# Single substitutions in a nanobody directed at a Klebsiella LuxR-type protein

Target, an HTH luxR-type domain-containing protein from Klebsiella: MLNIVIKNNNQFFNLGFHFILQSIFPEYSLSTQCAASLNERIVQDADVVVLDLCRGAEFVCHPELLNRKPGLLIGLVARQNQRGRGALPLCLEEIVFVGRDEKISQVMAKIKLSWILVPPAAEQKSVLRCERCRQRRLSPQQRIIAAAIYQGLTVNAIARELSLCNKTVFAHKRLIMSKFHLRNDLDLLLFLRYMNSAKGHS

Starting binder, a nanobody (VHH): QVQLQESGGGLVQAGGSLRLSCAGSGRTDGITRMAWFRQAPGKEREFVSSILVRSGSTVYRDSVKGRFTIARDNAANAVYLQMNSLKPEDTAVYYCAASDLETGEIYWGQGTQVTVSS

Computed backbone of the complex, before any changes:
């Protein structure tokens, strides 16, 4: 039996992905758990972890993964190209990216082949911490600015609150977006929502 | 493409030691995991050990834990398997493997024979 954990709140997608995994692993009985958020207890016994990742989320530490057993880690993303991302946090070192629009045959082949080198169920767990995960971080000033953006403040209002000129606030916003590969304000807000919901990404 | 070349196999008496090496060449910058597998005559290939390239995290088959050590030399782009306290049941062809997670491709070496006599 394989224990599958999916971090995603789209139940139709989750059902479809479950059947894709069943087609890949016909010799196994699948136990699939879906949730909008995960914790270490849910993840620790998972053979397959599936993460629905907004843009930028692949660059931060995921504390729920830090003590997981050997297994398959799948990231559902808008673009599957790993080489264009640069270095990832160590908690995602073994992640397999699957594009949401990727052809099903290519998805199945990639997952099936990635499974071959997954170590068989072993007792050894990674002892990794977010301080050692090599995640991308916001500066203290950028965290303050990001929190204000998330609360809905305009660049002008943020500048007034922080006694900064508008140009400085805008420059920090652009640096945040560049660091996390965020293309526009929507990507930024979704990423900030993701970081806020996780609480552990400081 | 990635090419893997194993070396260091041979004949050794029970209780002895061998060190296997696996050198990678070609486009190796996409490789995230390297592993050793082994196959005895008439048996299926089985996992021995693996290492994650960036973190250095290792996993071992239970029957070799404490006796075998996998290590990677980042500068030499190579992985090693130090095999101590060898037993006749360790006799097999040992294969190096590497995976590229972007494509799902797996690369295999040609294998090196390890024979442990009693």
């Amino acid at each position: 039996m394989l224990n599958i954990v999916i971090k995603n709140n789209n139940q139709f997608f989750n059902l479809g992905f479950h059947f894709i995994l069943q087609s890949i692993f016909p010799e196994y009985s699948l136990s699939t758990q879906c949730a909008a958020s995960l914790n270490e207890r849910i993840v620790q016994d998972a053979d397959v972890v599936v993460l629905d990742l907004c843009r930028g989320a692949e660059f931060v530490c995921h504390p729920e993964l830090l003590n997981r057993k050997p297994g398959l880690l799948i990231g559902l993303v808008a673009r599957q190209n790993q080489r264009g991302r640069g270095a990832l946090p160590l908690c995602l070192e073994e992640i397999v990216f699957v594009g949401r629009d990727e052809k099903i045959s290519q998805v199945m082949a990639k997952i099936k082949l990635s499974w071959i080198l997954v170590p068989p169920a072993a007792e050894q767990k990674s002892v990794l911490r977010c301080e050692r995960c090599r995640q991308r971080r916001l500066s203290p000033q950028q965290r303050i600015i990001a929190a204000a953006i998330y609360q809905g403040l305009t660049v002008n209002a943020i500048a007034r609150e922080l006694s900064l000129c508008n140009k400085t606030v805008f420059a920090h916003k652009r640096l945040i977006m560049s660091k996390f590969h965020l293309r526009n304000d929507l990507d930024l807000l979704l990423f900030l929502r993701y970081m806020n919901s996780a609480k552990g990404h400081s | 493409q990635v090419q893997l070349q194993e070396s260091g196999g041979g004949l050794v008496q029970a209780g002895g030691s061998l060190r296997l090496s696996c050198a990678g060449s070609g486009r190796t910058d996409g490789i995230t995991r390297m592993a050793w597998f082994r196959q005895a005559p008439g048996k299926e290939r089985e996992f021995v050990s693996s290492i994650l390239v960036r973190s250095g995290s290792t996993v071992y088959r239970d029957s070799v834990k404490g006796r075998f050590t996998i290590a990677r030399d980042n500068a030499a782009n190579a992985v090693y398997l130090q095999m101590n306290s060898l037993k006749p049941e360790d006799t097999a062809v040992y294969y190096c493997a590497a995976s590229d997670l972007e494509t799902g491709e797996i690369y295999w070496g040609q294998g090196t024979q390890v024979t442990v006599s009693s």

In the starting model, the binder's CDR2 lies along the target loop spanning Leu88 to Glu94, with backbone hydrogen bonds to Glu93. CDR3 and several framework residues cover a hydrophobic patch formed by target Leu113, Ile116 and Leu117 at the end of a helix, and by Pro119 and Pro120 just beyond it. Acidic CDR3 residues form salt bridges with target Arg83.

Residues are numbered sequentially along each chain, not by an antibody scheme. All structures and binding effects described here come from computation, not experiment. Each variant is made from and compared with the parent, the best design up to that point.

1. S50P replaces Ser50 in CDR2, which only grazes target Pro119. Predicted affinity is far lower, and the starting design remains the parent. No reliable binding mode emerges for the variant. Proline restricts the backbone and lacks an amide hydrogen, so it may distort the strand leading into the CDR2 loop.

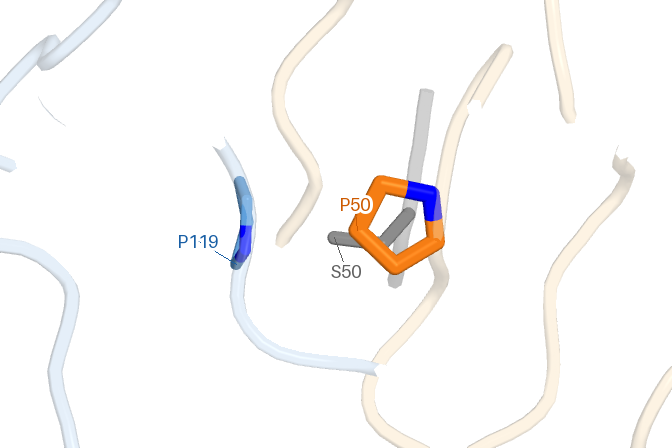
S50P beside target Pro119, with the old side chain in gray, the new one in orange and the target in blue. In every panel, a dashed line is a polar contact in that particular model; the text follows the consensus of the predictions, so the two can differ.

2. S99D alters Ser99 in CDR3, which rests against target Leu117. The variant is a better predicted binder and becomes the parent. Asp99 keeps the Leu117 contact and binder Leu101 now reaches target Ser114, while binder Arg33 and Glu102 lose hydrogen bonds to the target backbone. Asp99 forms no salt bridge with the target, so the contacts do not clearly explain the gain; a small adjustment of CDR3 is one possibility.

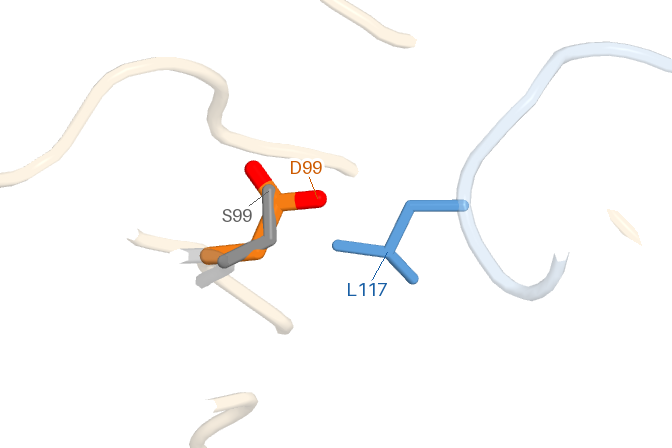
S99D and target Leu117.

3. L52N changes Leu52 in CDR2, which lies against target Glu93 and Glu94. The result is a large predicted loss, and Leu52 is kept. The variant cannot be placed on the target with any certainty. Asparagine is similar in size to leucine but polar, and probably lacks the nonpolar surface needed to lie along the glutamate side chains.

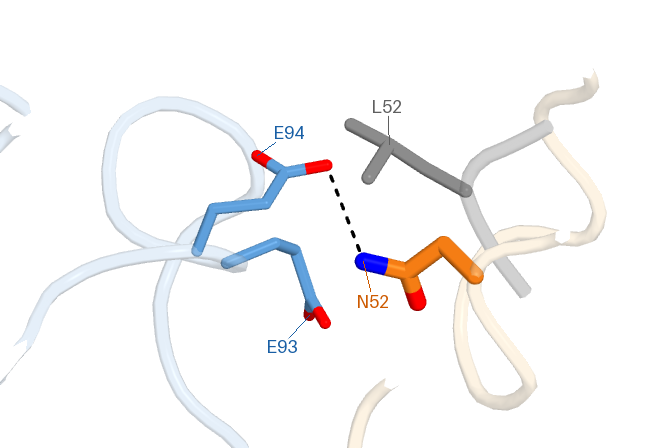
L52N with target Glu93 and Glu94.

4. S55G removes the side chain of Ser55 in CDR2, which contacts target Leu90 and hydrogen-bonds to Glu93 through both its backbone and its hydroxyl. Predicted affinity is about the same, and the parent stands. Gly55 retains only the backbone hydrogen bond, suggesting that the serine side chain is dispensable.

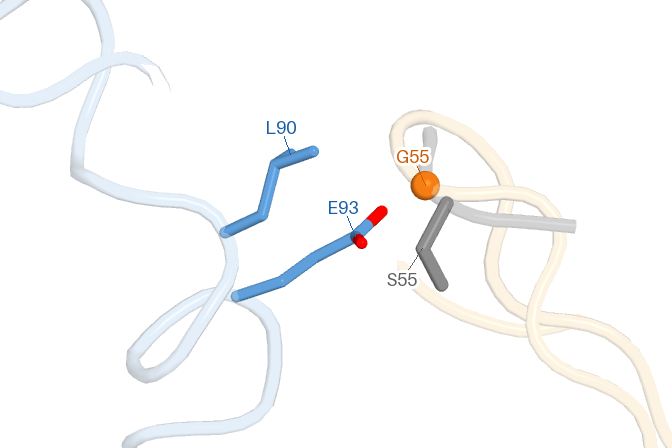
S55G near target Leu90 and Glu93.

5. G104N adds a side chain at Gly104 in CDR3, which has only marginal contact with target Leu113. The substitution is expected to enhance affinity and is carried forward with S99D. Asn104 lies against target Lys110 and Leu113. The gain plausibly comes from covering more of the helix, although replacing a flexible glycine may also steady the loop.

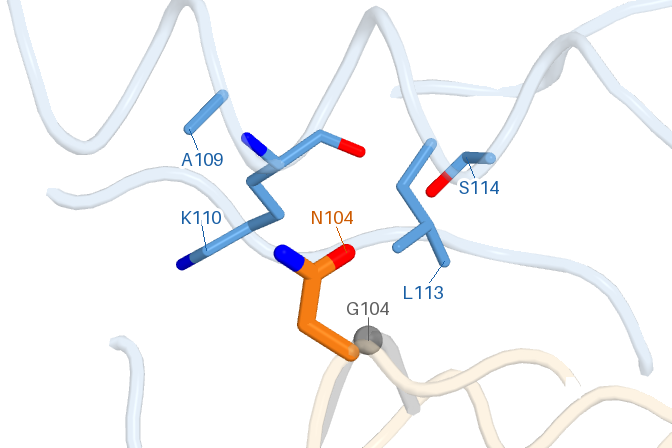
G104N with target Ala109, Lys110, Leu113 and Ser114.

6. S50T adds a methyl group to binder Ser50, at the edge of target Pro119. Predicted binding is essentially unchanged, so serine stays. Thr50 makes fuller contact with Pro119 and binder Arg33 hydrogen-bonds to the backbone of target Ser114, while binder Val59 loses target Gln124. The position appears to accept either small hydroxyl residue.

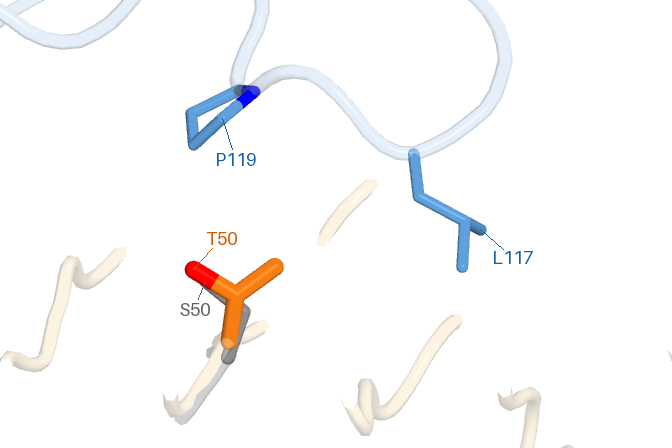
S50T beside target Leu117 and Pro119.

7. N104S shortens binder Asn104, which contacts target Lys110 and Leu113. The variant is a comparable predicted binder and is not adopted. Ser104 keeps only the Lys110 contact, which implies that reaching Leu113 from this position is not essential.

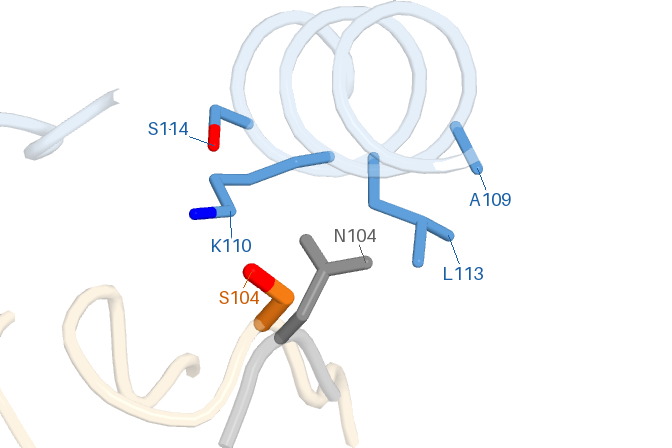
N104S with target Ala109, Lys110, Leu113 and Ser114.

8. L52K puts a positive charge in place of binder Leu52, which in the current parent contacts target Glu93. There is no clear predicted gain or loss, and leucine is retained. Lys52 keeps that contact and forms a salt bridge with target Glu94. Binder Thr32 and Arg33 also gain contacts, but binder Ala97 and Trp108 lose theirs with target Leu117. Lysine's methylene chain probably stands in for leucine, and the other changes may offset one another.

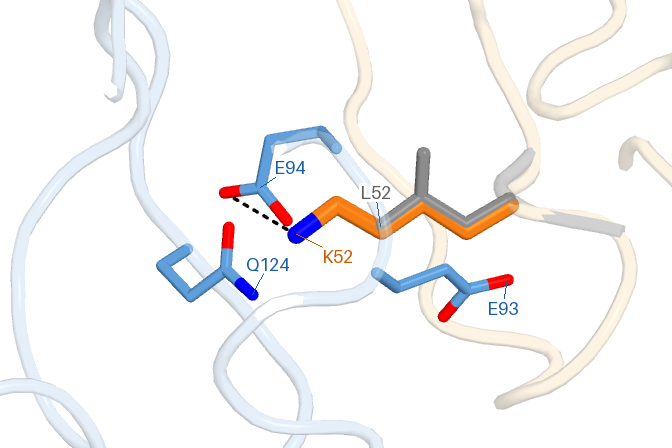
L52K among target Glu93, Glu94 and Gln124.

9. I106L exchanges Ile106 in CDR3, which sits against target Leu113, Ile116 and Leu117, for its isomer. Expected affinity is similar, and the parent is unchanged. Leu106 touches the same residues, so this hydrophobic patch seems indifferent to where the side chain branches.

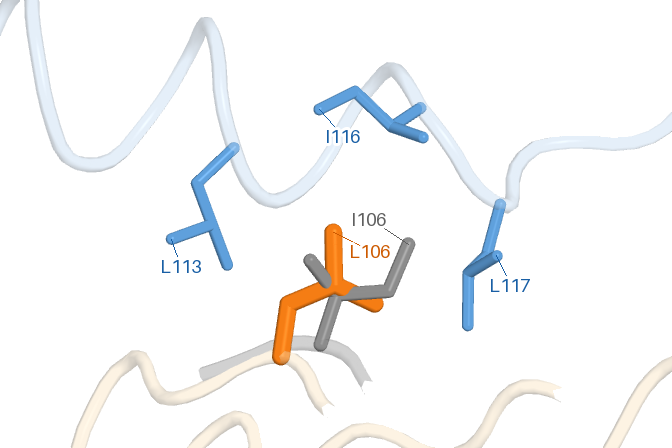
I106L with target Leu113, Ile116 and Leu117.

10. N104H introduces an imidazole ring at binder Asn104, next to target Lys110 and Leu113. Predicted affinity stays roughly level, and asparagine remains. His104 contacts Lys110 but not Leu113; elsewhere, binder Thr32 gains target Glu93 and binder Val59 loses target Gln124. Together with N104S, this suggests room for neutral polar side chains of different sizes.

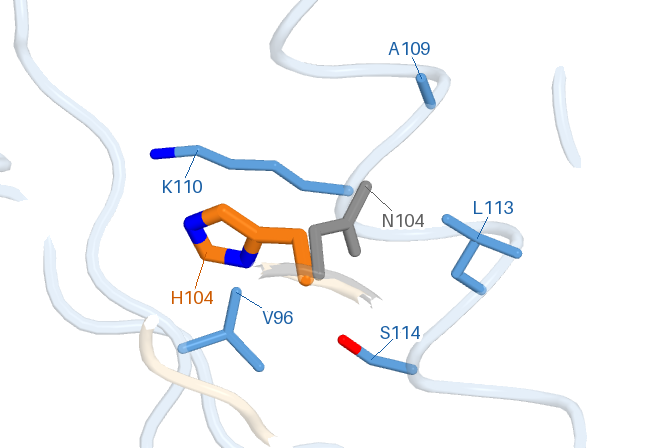
N104H near target Val96, Ala109, Lys110, Leu113 and Ser114.

11. L52Y places an aromatic ring at binder Leu52, which rests on target Glu93. The variant is expected to be a much weaker binder and is discarded. Tyr52 nevertheless contacts target Glu93, Glu94 and Lys125 and hydrogen-bonds to Glu94, while binder Val59 loses target Gln124. These contacts do not account for the loss. A broad, rigid ring may be harder to accommodate than the more pliable leucine or lysine.

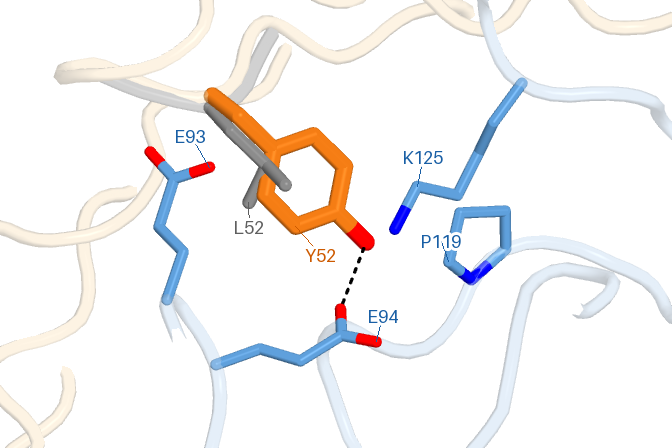
L52Y with target Glu93, Glu94, Pro119 and Lys125.

12. T58I changes Thr58 in CDR2, which has no consistent contact with the target. The substitution is predicted to be about neutral and is not carried forward. Ile58 likewise stays clear of the target, which probably explains the lack of effect. Neighbouring Val59 loses target Gln124, as it does in other neutral variants, so that contact appears to matter little.

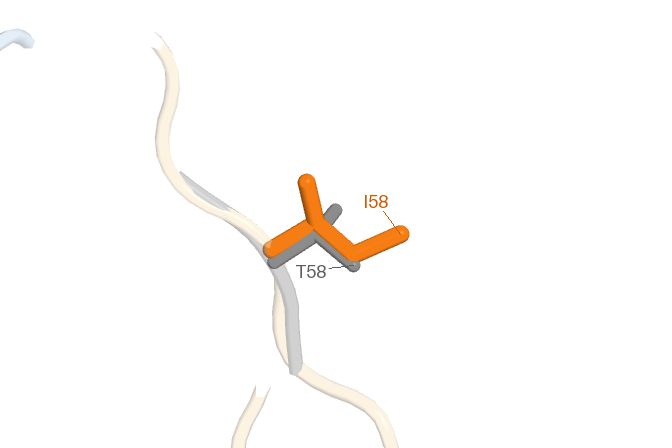
T58I, with no target residue near enough to be shown.

13. I106R introduces a charged side chain at binder Ile106, which covers target Leu113, Ile116 and Leu117. Predicted affinity is lower, and isoleucine is kept. Arg106 contacts Leu113 and hydrogen-bonds to its backbone but gives up Ile116 and Leu117. More distant contacts also shift, with binder Phe47 leaving target Pro120 and binder Val59 leaving target Pro119. The likely cause is that a guanidinium group is a poor replacement for nonpolar cover on this patch.

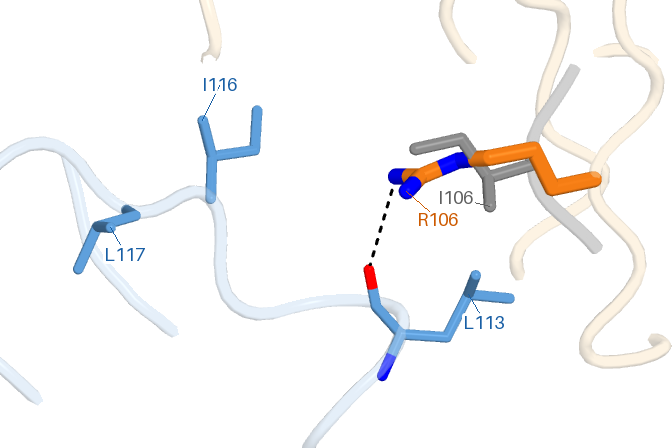
I106R beside target Leu113, Ile116 and Leu117.

14. N104D converts the amide of binder Asn104, which meets target Lys110 and Leu113, to a carboxylate. The variant is a poorer predicted binder, and the parent stands. Asp104 touches Lys110 without forming a salt bridge and no longer reaches Leu113; among other changes, binder Ala97 loses target Leu117. Serine and histidine give up Leu113 without penalty, so the charge is the likelier cause. It may be costly to desolvate, or unfavorable in an already acidic CDR3.

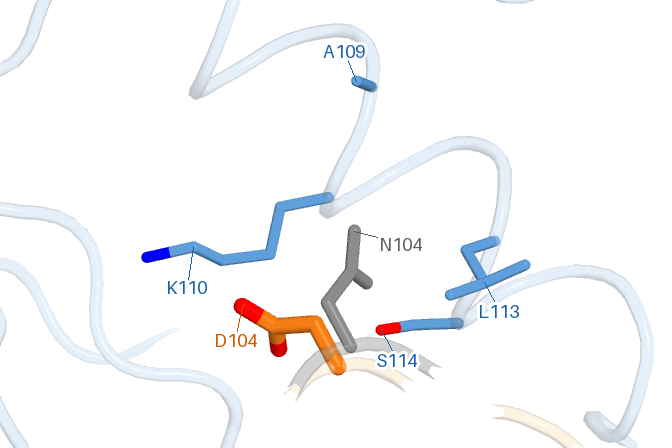
N104D with target Ala109, Lys110, Leu113 and Ser114.

15. S55L puts a larger, nonpolar side chain at binder Ser55, which touches target Leu90 and hydrogen-bonds to Glu93. The substitution is expected to reduce affinity sharply and is dropped. Modelling yields no dependable complex from which to read new contacts. Because glycine is tolerated here, added bulk is a more plausible cause than loss of the hydroxyl.

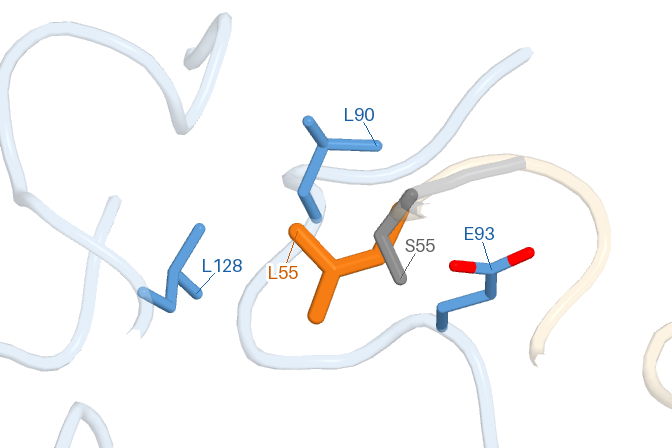
S55L near target Leu90, Glu93 and Leu128.

16. S50G strips the side chain from binder Ser50, which lies just within reach of target Pro119. A large predicted loss follows, and serine is retained. The binder docks differently, with Gly50 only brushing target Leu117. Since proline is also strongly disfavored and threonine is accepted, this position probably supports the local structure of the binder more than it grips the target.

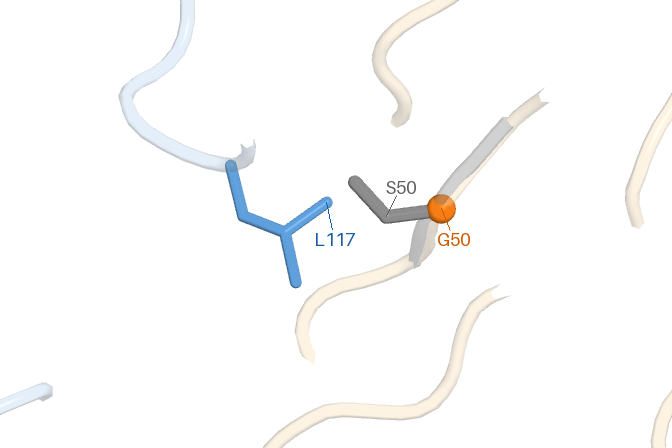
S50G and target Leu117, with the parent superimposed on the variant's pose.

17. S55Y installs a phenol ring at binder Ser55, the neighbour of target Leu90 and Glu93. Predicted affinity is much lower, and the parent is kept. Tyr55 contacts target Pro89, Leu90, Glu93, Cys133 and Arg134 and hydrogen-bonds to the backbones of Leu88, Leu90 and Arg134. However, binder Val53 loses its backbone hydrogen bond to Glu93, and binder Arg54 loses its hold on Leu88 and Leu90. The ring seems to make its contacts by displacing the rest of CDR2, consistent with a size limit at this position.

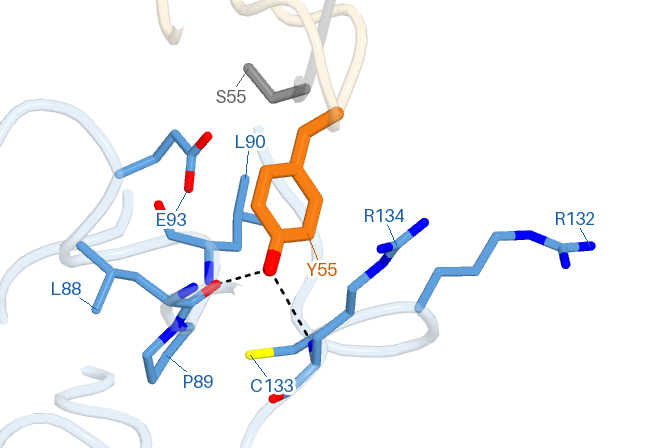
S55Y among target Leu88, Pro89, Leu90, Glu93, Arg132, Cys133 and Arg134.

The best design overall carries S99D and G104N. Its predicted affinity is higher than that of the starting nanobody, and its interface is modelled with confidence.

Final sequence: QVQLQESGGGLVQAGGSLRLSCAGSGRTDGITRMAWFRQAPGKEREFVSSILVRSGSTVYRDSVKGRFTIARDNAANAVYLQMNSLKPEDTAVYYCAADDLETNEIYWGQGTQVTVSS

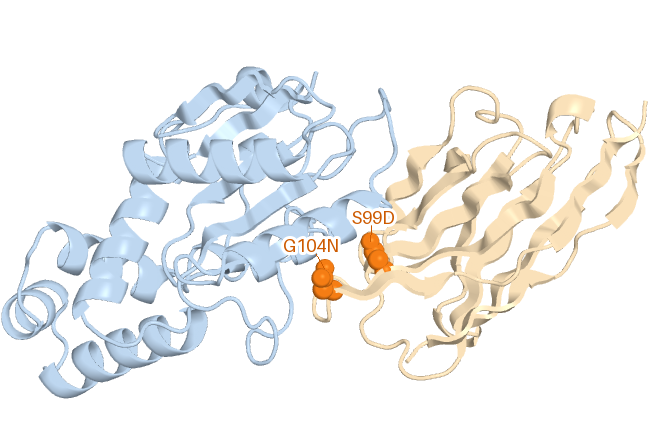
The final complex, with the target in pale blue, the binder in pale orange and the substituted side chains, Asp99 and Asn104, as orange spheres.

The predictions favor a binder that holds two parts of this target. The first is the hydrophobic patch around target Leu117, a residue enclosed by binder Arg33, Phe37, Ala97, Asp99, Ile106 and Trp108, with binder Phe47 on the nearby prolines. Binder position 106 suits an aliphatic side chain, isoleucine or leucine, better than arginine. Aspartate is preferred to serine at position 99, for reasons the contacts leave open. Position 104 favors a neutral polar side chain that reaches target Lys110: asparagine, serine and histidine fare similarly, while glycine and aspartate fare worse. The salt bridge from binder Glu102 to target Arg83 is present in both the starting and final models, although no variant tests it.

The second is the target loop around Glu93, held by the backbone of binder residues 53 to 55. The predictions favor a small residue at position 55, serine or glycine, and strongly disfavor leucine and tyrosine. Position 52 suits the flexible hydrocarbon chain of leucine or lysine, but not asparagine or tyrosine. At the base of CDR2, position 50 favors serine or threonine, with proline and glycine to be avoided. Across the site, extra contacts from a large side chain do not by themselves raise predicted affinity, and the favored designs preserve both the CDR2 backbone hydrogen bonds and the nonpolar cover over target Leu117.